# Nanobody variants against a DUF4159 domain-containing protein

The target was a DUF4159 domain-containing protein from an Acidobacteriota bacterium.

Target sequence: MKSSRVSLLLLFFLAVLPAYSQRQRQPRLPGYWNENADQVVREFTFARLIYPSWGWRESWTTDYPKADHQFLQGLRGWVQSLLAISGQPVAVSMHDPKVYDYPFIYCVEPGGMELNDNDAAAMREYLLRGGFLMLDDFWGEREWQNVQIQMKKIFPEYTIQELPLTHPLFHCYFDIDEVVQVPNVGNWVYSHQTSEKGGYVPHYEAVVADDGRVLVLIARNTDNGDAWEWIDEPQYALKFGLAAYRLGMNAIVYSMTH

Starting nanobody, numbered sequentially rather than by an antibody scheme: EVQLVESGGGLVKPGGSLRLSCAASGFTGNFLVSAWFRQAPGKEREFVSAIFINSFTNYVDSVKGRFTISRDNAKNSLYLQMNSLRAEDTAVYYCAALSLRDDLDGEFEYWGQGTLVTVSS

Predicted starting complex, target first:
Amino acid sequence: MKSSRVSLLLLFFLAVLPAYSQRQRQPRLPGYWNENADQVVREFTFARLIYPSWGWRESWTTDYPKADHQFLQGLRGWVQSLLAISGQPVAVSMHDPKVYDYPFIYCVEPGGMELNDNDAAAMREYLLRGGFLMLDDFWGEREWQNVQIQMKKIFPEYTIQELPLTHPLFHCYFDIDEVVQVPNVGNWVYSHQTSEKGGYVPHYEAVVADDGRVLVLIARNTDNGDAWEWIDEPQYALKFGLAAYRLGMNAIVYSMTH
Amino acid sequence: EVQLVESGGGLVKPGGSLRLSCAASGFTGNFLVSAWFRQAPGKEREFVSAIFINSFTNYVDSVKGRFTISRDNAKNSLYLQMNSLRAEDTAVYYCAALSLRDDLDGEFEYWGQGTLVTVSS
């Protein structure tokens, strides 16, 4: 199942993604949705960040697009009254002008991220102009040190801080009252371990603007994308799905309302 | 309060078909998982099938190819199409669900009262 699905999705991804992302440029505002002008439906597209990394493997492709597509399916049932949900996820470069169509972008495995000055400037512009970035699935001290370096390239004036569970992001749609370490599916199934690479304690951290808006949500030592992708695996615990879907949906609602 | 109500049970001959329904009230949105369980006389309740928030499905091996789980989110309803029924499928069938708003850590919170399926010559 996993290998054949990945192969089919990769072929579909290579053939379709550029054309699909172009179709998401139009604003979807209430003027054509209804006869009652006091209702607003905003279109949401799940956008995954294409970013440079060191090494031979492109880390941004992890779990793409199965995790993204499956998360979108769940989202349709929960936020449809607030958002019109796009049928397909997209992958976007920080240098593509279309990045400004996506108030929320998801970045997986940023532990090996390597931004040059132009990359950092593009990310900074996007985030300061109302964008929101979620980092997920990076582990241990070495990757944490690098994420701190890359975030400092984007925002020399800010530091990463623990985001307290009393913050509105954790209560804007679902109530999130604990930090949950969501494991890689294989790690859980074979050894019931939740941690990787010495990352024993999960954190929800953030880069926060002067006006209090969360610019970057950082899910350190936890892999929410794996739970989005693998909640249907019989040996994977449902509690990880609860945590990951709640966090992802809160982050999206927050990004669309702040 | 969320309530689940099953219907569609009955008496059917081996090889026959039934369609079970489970209507949810008091809930808006998708469940993280919705499932069918069954309990034969004198046996423990056993898993039959589930449909997850990501739309993927699971089945116990003994029903694969014969049973199909589905849902209609607009009607807050869960279905189980049961074909090629066998005597060993005789049981009370329960629907169950787990919501993203619940505090239960990975356990099904909501259960229906059950609907009896009897497969008999």

All structures were computer models, and the effects on binding were predicted from them rather than measured.

## CDR3 beside target Trp78 and Phe174

When the binder's Arg101 was changed to Ser, the predicted complex was about as tight as before. Arginine had rested against target Trp78 and Phe174 and hydrogen-bonded to the backbone of Tyr173. Serine kept only the Phe174 contact, so the others apparently added little. The starting design remained the parent sequence, meaning the best design so far, on which each variant was built.

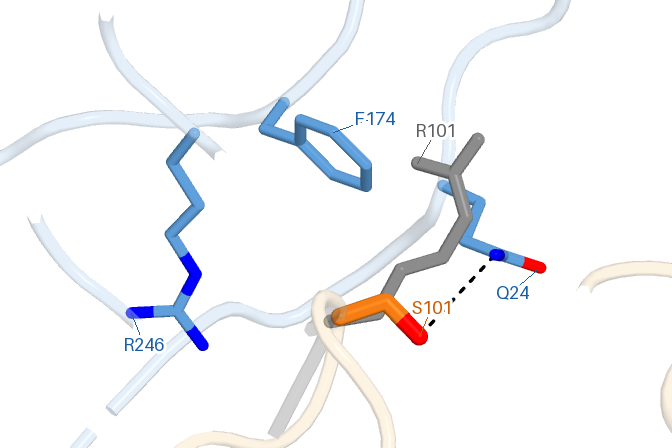
Arg101 to Ser near target Phe174 and Arg246, with the old side chain gray, the new one orange and target residues blue. Each close-up shows one of several predicted models, with close polar atoms joined by dashes; some don't hold up in repeat predictions, and the text doesn't count them.

Changing Arg101 to Phe lowered the binder's predicted affinity. Like serine, the ring touched only target Phe174, so losing arginine's contacts could hardly explain the drop. The cost may have arisen elsewhere: binder Leu98 left target Leu242, and binder Asn30 traded a hydrogen bond to target Trp78 for one to Gly77.

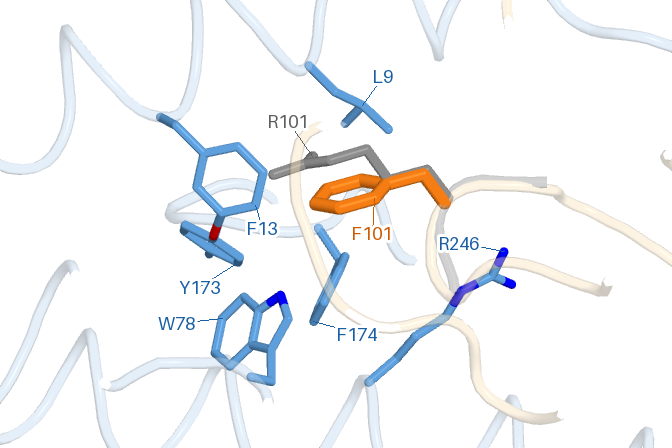
Arg101 to Phe, with target Trp78, Tyr173, Phe174 and Arg246.

The computed outcome for Ser99 to Met, compared with the parent sequence, was a large loss. Serine had only grazed target Trp78, Leu242 and Arg246, and the methionine variant could not be placed reliably. A long side chain may not have fitted there, though no trustworthy contacts were available to confirm it.

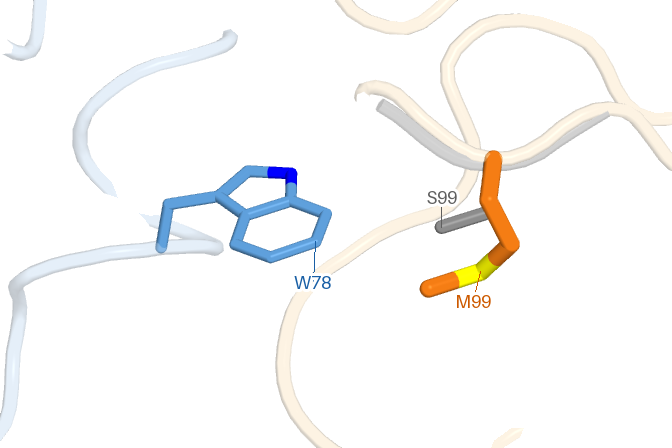
Ser99 to Met beside target Trp78, overlaid on the parent's pose.

## CDR2 and CDR3 against the target helices

With Ile53 changed to Met in CDR2, binding was expected to weaken sharply. Isoleucine had packed against Gly74 and Tyr245, both in target helices, whereas methionine gave no dependable binding arrangement. Glycine leaves a helix surface exposed, and a compact, branched side chain plausibly covered it better than a flexible one.

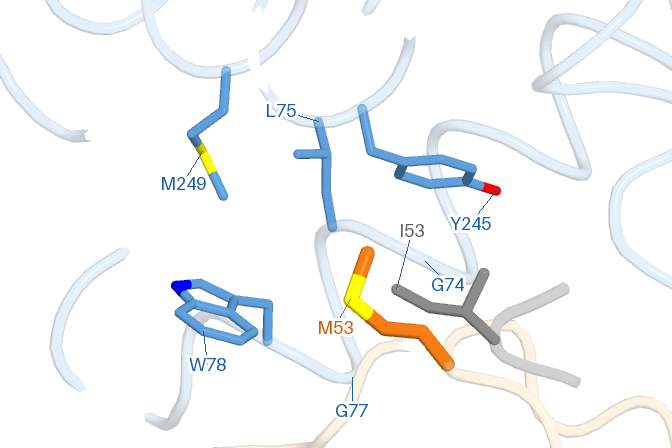
Ile53 to Met among target Gly74, Gly77, Trp78 and Tyr245.

The bottom line on Leu100 to Gln in CDR3 was much poorer predicted binding. Leucine had nestled among target Trp78, Phe174, Leu242, Tyr245 and Met249, with its backbone hydrogen-bonded to Arg246. The variant's placement was uncertain, but a polar amide probably suited such greasy surroundings badly.

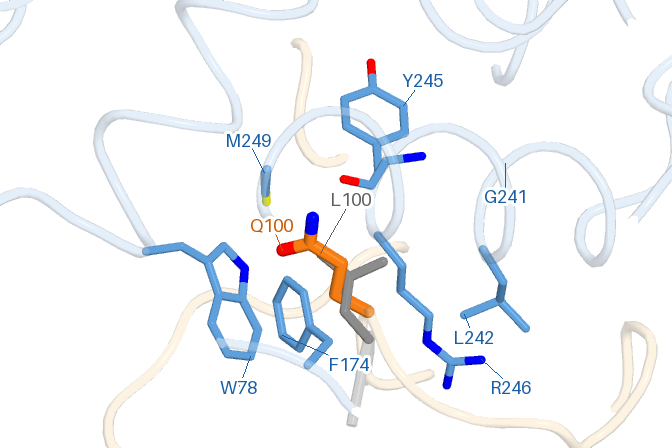
Leu100 to Gln on the parent's pose, with target Trp78, Phe174, Leu242, Tyr245 and Met249.

Put to the test computationally, Phe56 to Gly came out ahead of the parent sequence. The CDR2 ring had lain against target Lys66, Gln70 and Asp232, while glycine merely brushed Asp232. Lost contacts alone did not explain a gain. Perhaps the ring had kept water from those polar groups, or glycine let the loop turn more easily. Gly56 was carried forward.

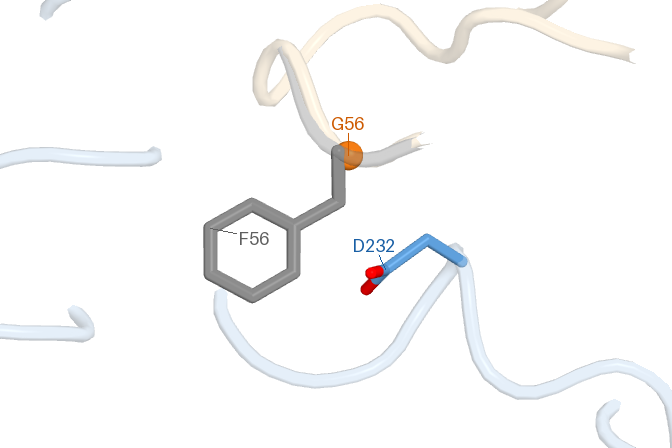
Phe56 to Gly beside target Asp232.

When Leu100 to Trp was introduced, the modelled complex was far weaker. Tryptophan still reached target Trp78, Phe174, Tyr245 and Met249, but lost Leu242 and the backbone hydrogen bond to Arg246. The binder shifted, its Arg101 took over the Arg246 bond, and its Asn54 lost a bond to target Asp232. The double ring seemed too bulky for this site.

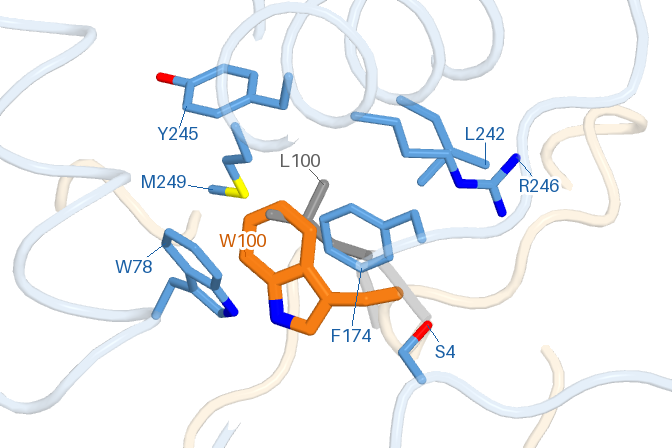
Leu100 to Trp among target Trp78, Phe174, Leu242, Tyr245, Arg246 and Met249.

## CDR1 and CDR2 around target Ile231

Introducing Leu32 to Phe in CDR1 raised the predicted affinity. Leucine had touched target Leu238, Gly241 and Leu242; phenylalanine kept the latter two and reached Ile231 and Tyr245. The broader side chain probably filled the space over Gly241 better.

The binder also resettled, bringing its Ile53 onto target Trp78 and its Phe108 onto Leu238, while its Asn54 switched hydrogen-bond partners from target Asp232 to Gln70. Binder Leu98 and Leu100 gave up some packing. Phe32 joined Gly56 in the parent sequence.

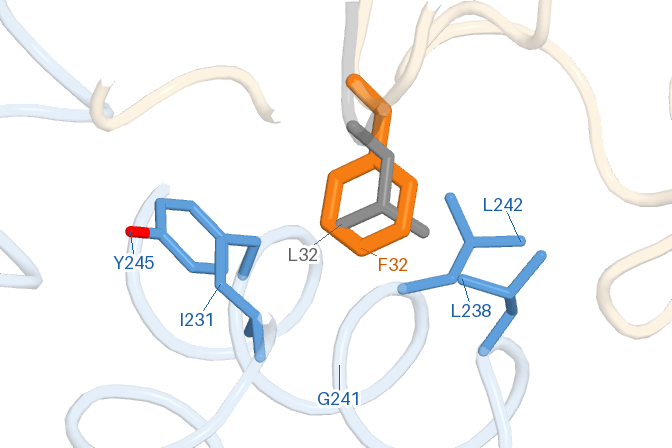
Leu32 to Phe, with target Ile231, Leu238, Gly241, Leu242 and Tyr245.

Against this new parent, the predicted outcome for Thr57 to Glu was a wash. Both residues scarcely met target Asp232, which may be why an added negative charge in this part of CDR2 went unpunished. Thr57 stayed.

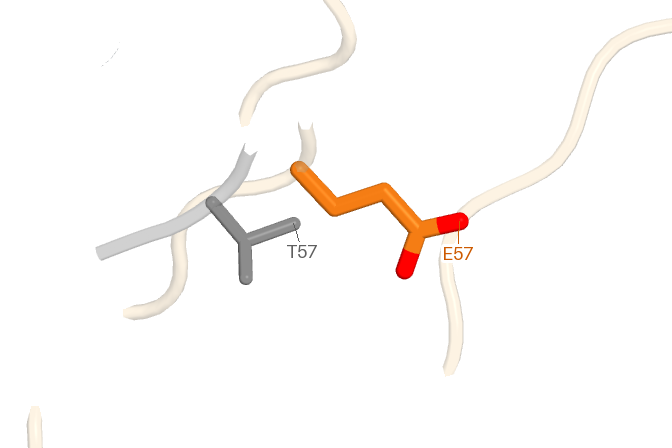
Thr57 to Glu, with no target residue close enough to draw.

With Phe52 changed to Tyr, binding was expected to stay about the same. Either ring packed against target Ile231, Asp232 and Leu238, and the added hydroxyl found no hydrogen-bond partner on the target. The edit was not kept.

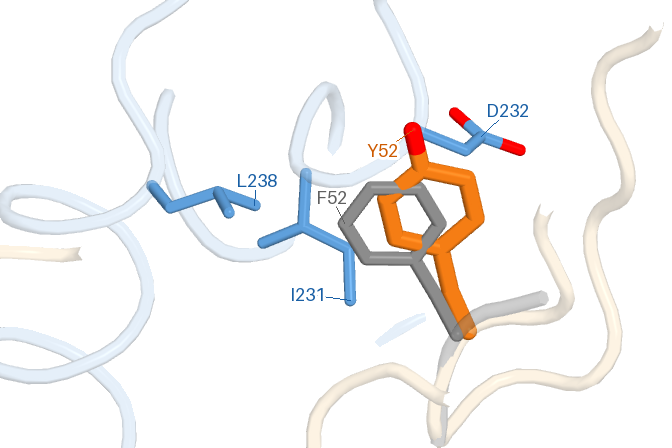
Phe52 to Tyr against target Ile231, Asp232 and Leu238.

## CDR3 and the edge of CDR2

For Ser99 to Thr, the bottom line was essentially unaffected binding in the prediction. Threonine's extra methyl turned a glancing touch on target Trp78 into packing, and the binder moved, without net benefit. Taken with the methionine result, this suggested room for a small side chain only. Ser99 was retained.

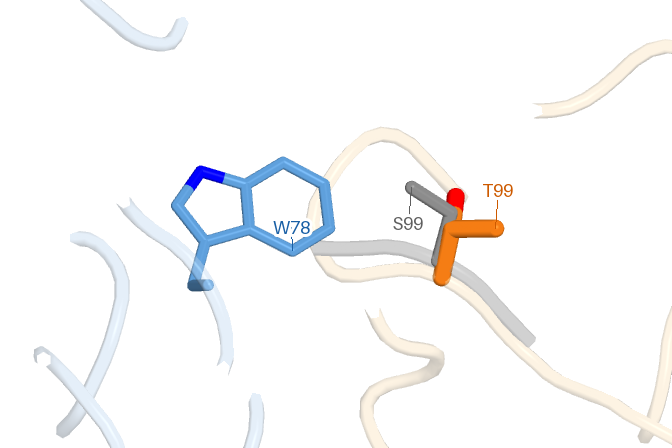
Ser99 to Thr next to target Trp78.

Once modelled, Leu100 to Phe came out behind the parent sequence. The ring preserved leucine's contacts with target Trp78, Phe174 and Tyr245 and the backbone bond to Arg246. However, the binder shifted, and despite some new contacts its Phe27 and Arg101 both came off target Trp78. An aromatic ring here apparently disturbed the surrounding fit, though phenylalanine cost less than tryptophan had.

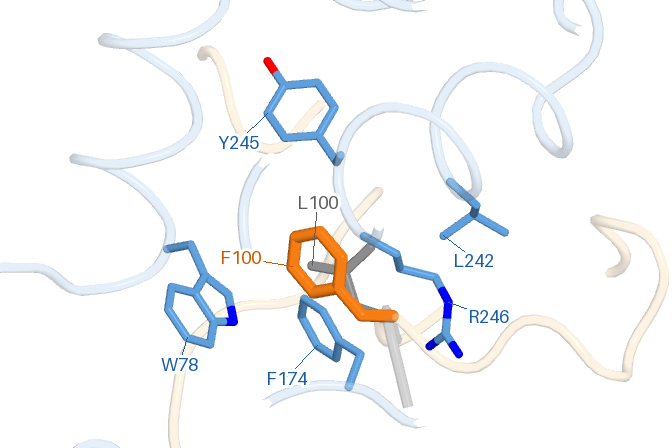
Leu100 to Phe among target Trp78, Phe174, Leu242, Tyr245 and Arg246.

When Thr57 to Ile was introduced, the complex was predicted to be little different, and the parent sequence stood. Isoleucine, like threonine, only skimmed target Asp232. With polar, charged and hydrophobic residues performing alike, this position appeared peripheral.

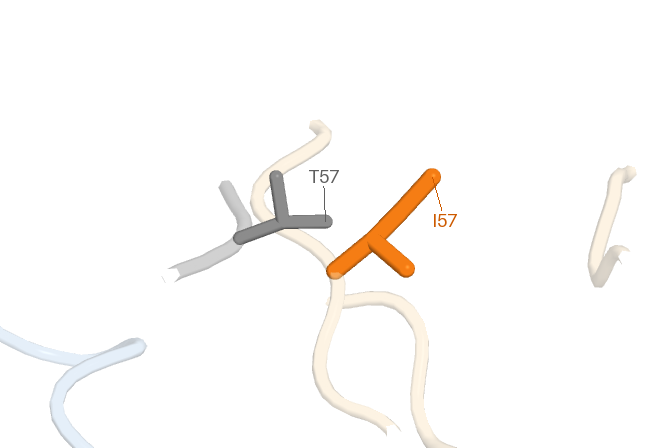
Thr57 to Ile, with no target residue near enough to show.

Introducing Asp102 to Gly increased the binder's computed affinity. Aspartate had made only faint contact with target Leu242 and Arg246 in the parent. Glycine hydrogen-bonded to Arg246 through its backbone, and in the adjusted pose binder Leu104 settled against target Glu178 and Ala243. Glycine allows backbone angles that other residues resist, which may have let CDR3 lie closer. Gly102 was carried forward with Phe32 and Gly56.

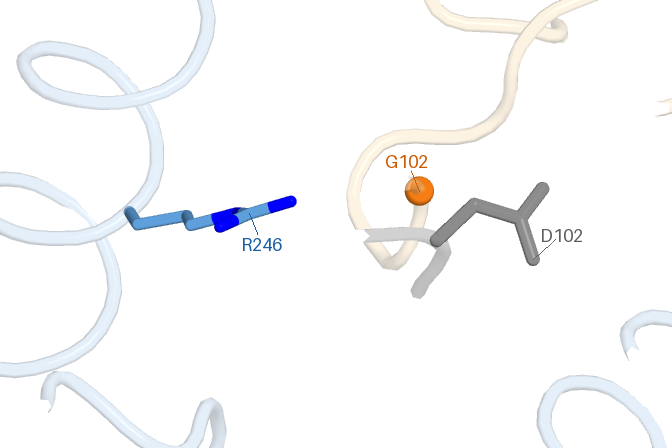
Asp102 to Gly beside target Arg246.

The predicted outcome for Ser99 to Thr, now in the parent carrying Gly102, was again a wash. Threonine once more leaned on target Trp78 where serine had hardly reached it, showing that an added contact need not improve a design. Serine stayed.

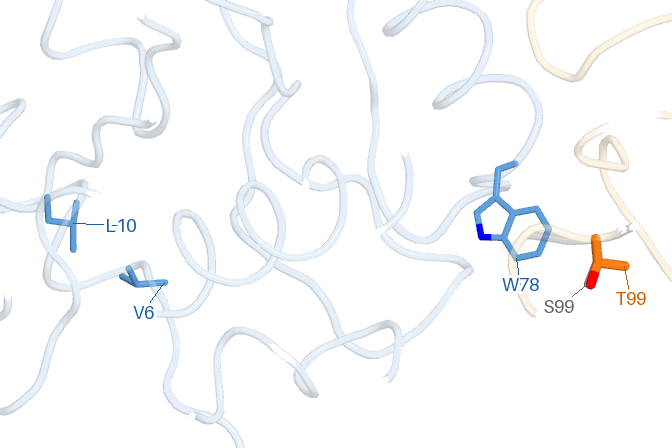
Ser99 to Thr, with target Val6, Leu10 and Trp78.

## The aromatic residues near target Leu238

With Phe52 to Tyr introduced into this same parent, binding was expected to remain much as it was. Tyrosine held on to target Ile231 and Asp232 but not Leu238. Binder Phe108 also left Leu238, and binder Asn54 stopped packing against target Gln70. These losses had no clear cost, and Phe52 remained.

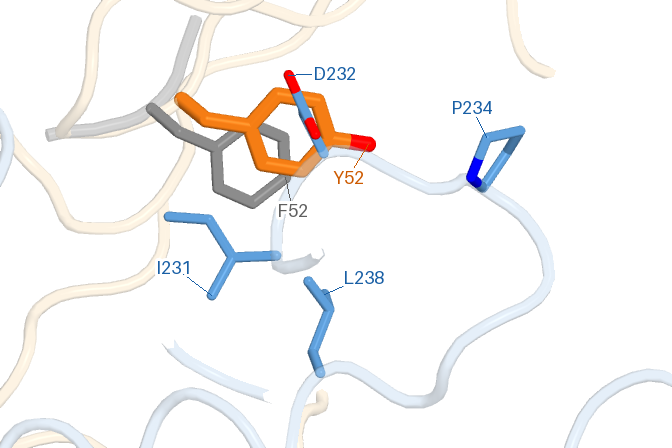
Phe52 to Tyr near target Ile231, Asp232, Pro234 and Leu238.

The bottom line on Phe32 to Pro was far poorer predicted binding. Phenylalanine had spanned target Ile231, Leu238, Gly241, Leu242 and Tyr245, whereas proline touched only Trp78 and Leu242. As the binder moved, its Phe52 and Phe108 lost target Leu238, and its Asn54 bonded to Asp232 instead of Gln70. Proline likely left the hydrophobic patch underfilled and may also have distorted CDR1.

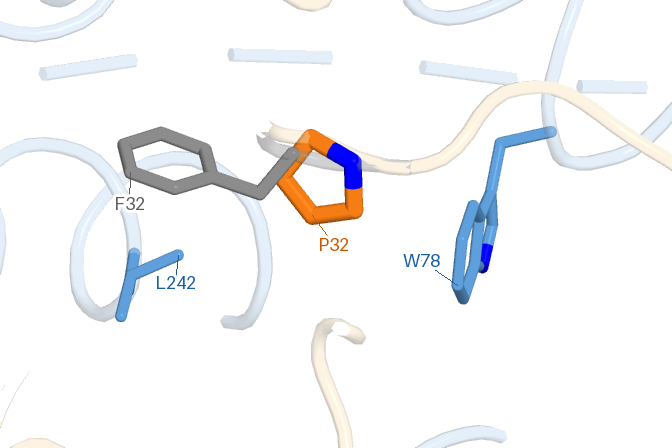
Phe32 to Pro, with target Trp78 and Leu242.

## The whole interface

The best design combined Leu32 to Phe, Phe56 to Gly and Asp102 to Gly. It was predicted to bind far better than the starting nanobody, and its interface was modelled with confidence.

Final sequence: EVQLVESGGGLVKPGGSLRLSCAASGFTGNFFVSAWFRQAPGKEREFVSAIFINSGTNYVDSVKGRFTISRDNAKNSLYLQMNSLRAEDTAVYYCAALSLRGDLDGEFEYWGQGTLVTVSS

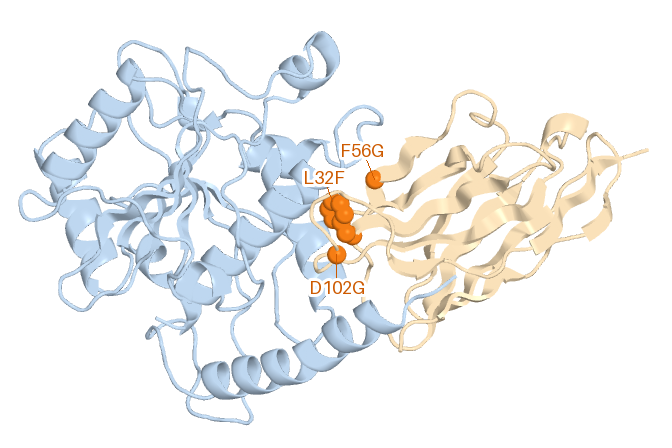
The final complex, with the target pale blue, the binder pale orange and the side chains that differ from the start as orange spheres.

The predictions favored closely fitted hydrophobic side chains against the target helices. Binder position 32 did best with a phenylalanine lying across target Gly241, Leu242 and Tyr245, position 53 with an isoleucine over Gly74, and position 100 with a leucine among Trp78, Phe174 and Tyr245. Either phenylalanine or tyrosine served at position 52. Around this core, binder Asn30, Asn54 and Asn58 supplied hydrogen bonds, though their importance went untested.

Nearby, the predictions favored small residues in the binder: glycine at 56 beside a polar patch, glycine at 102 where the backbone met target Arg246, and serine or threonine at 99. Position 57 was tolerant, and 101 accepted serine as readily as arginine. The choices to avoid, by these predictions, were glutamine or aromatic rings at 100, methionine at 53 or 99, phenylalanine at 56 or 101, and proline at 32.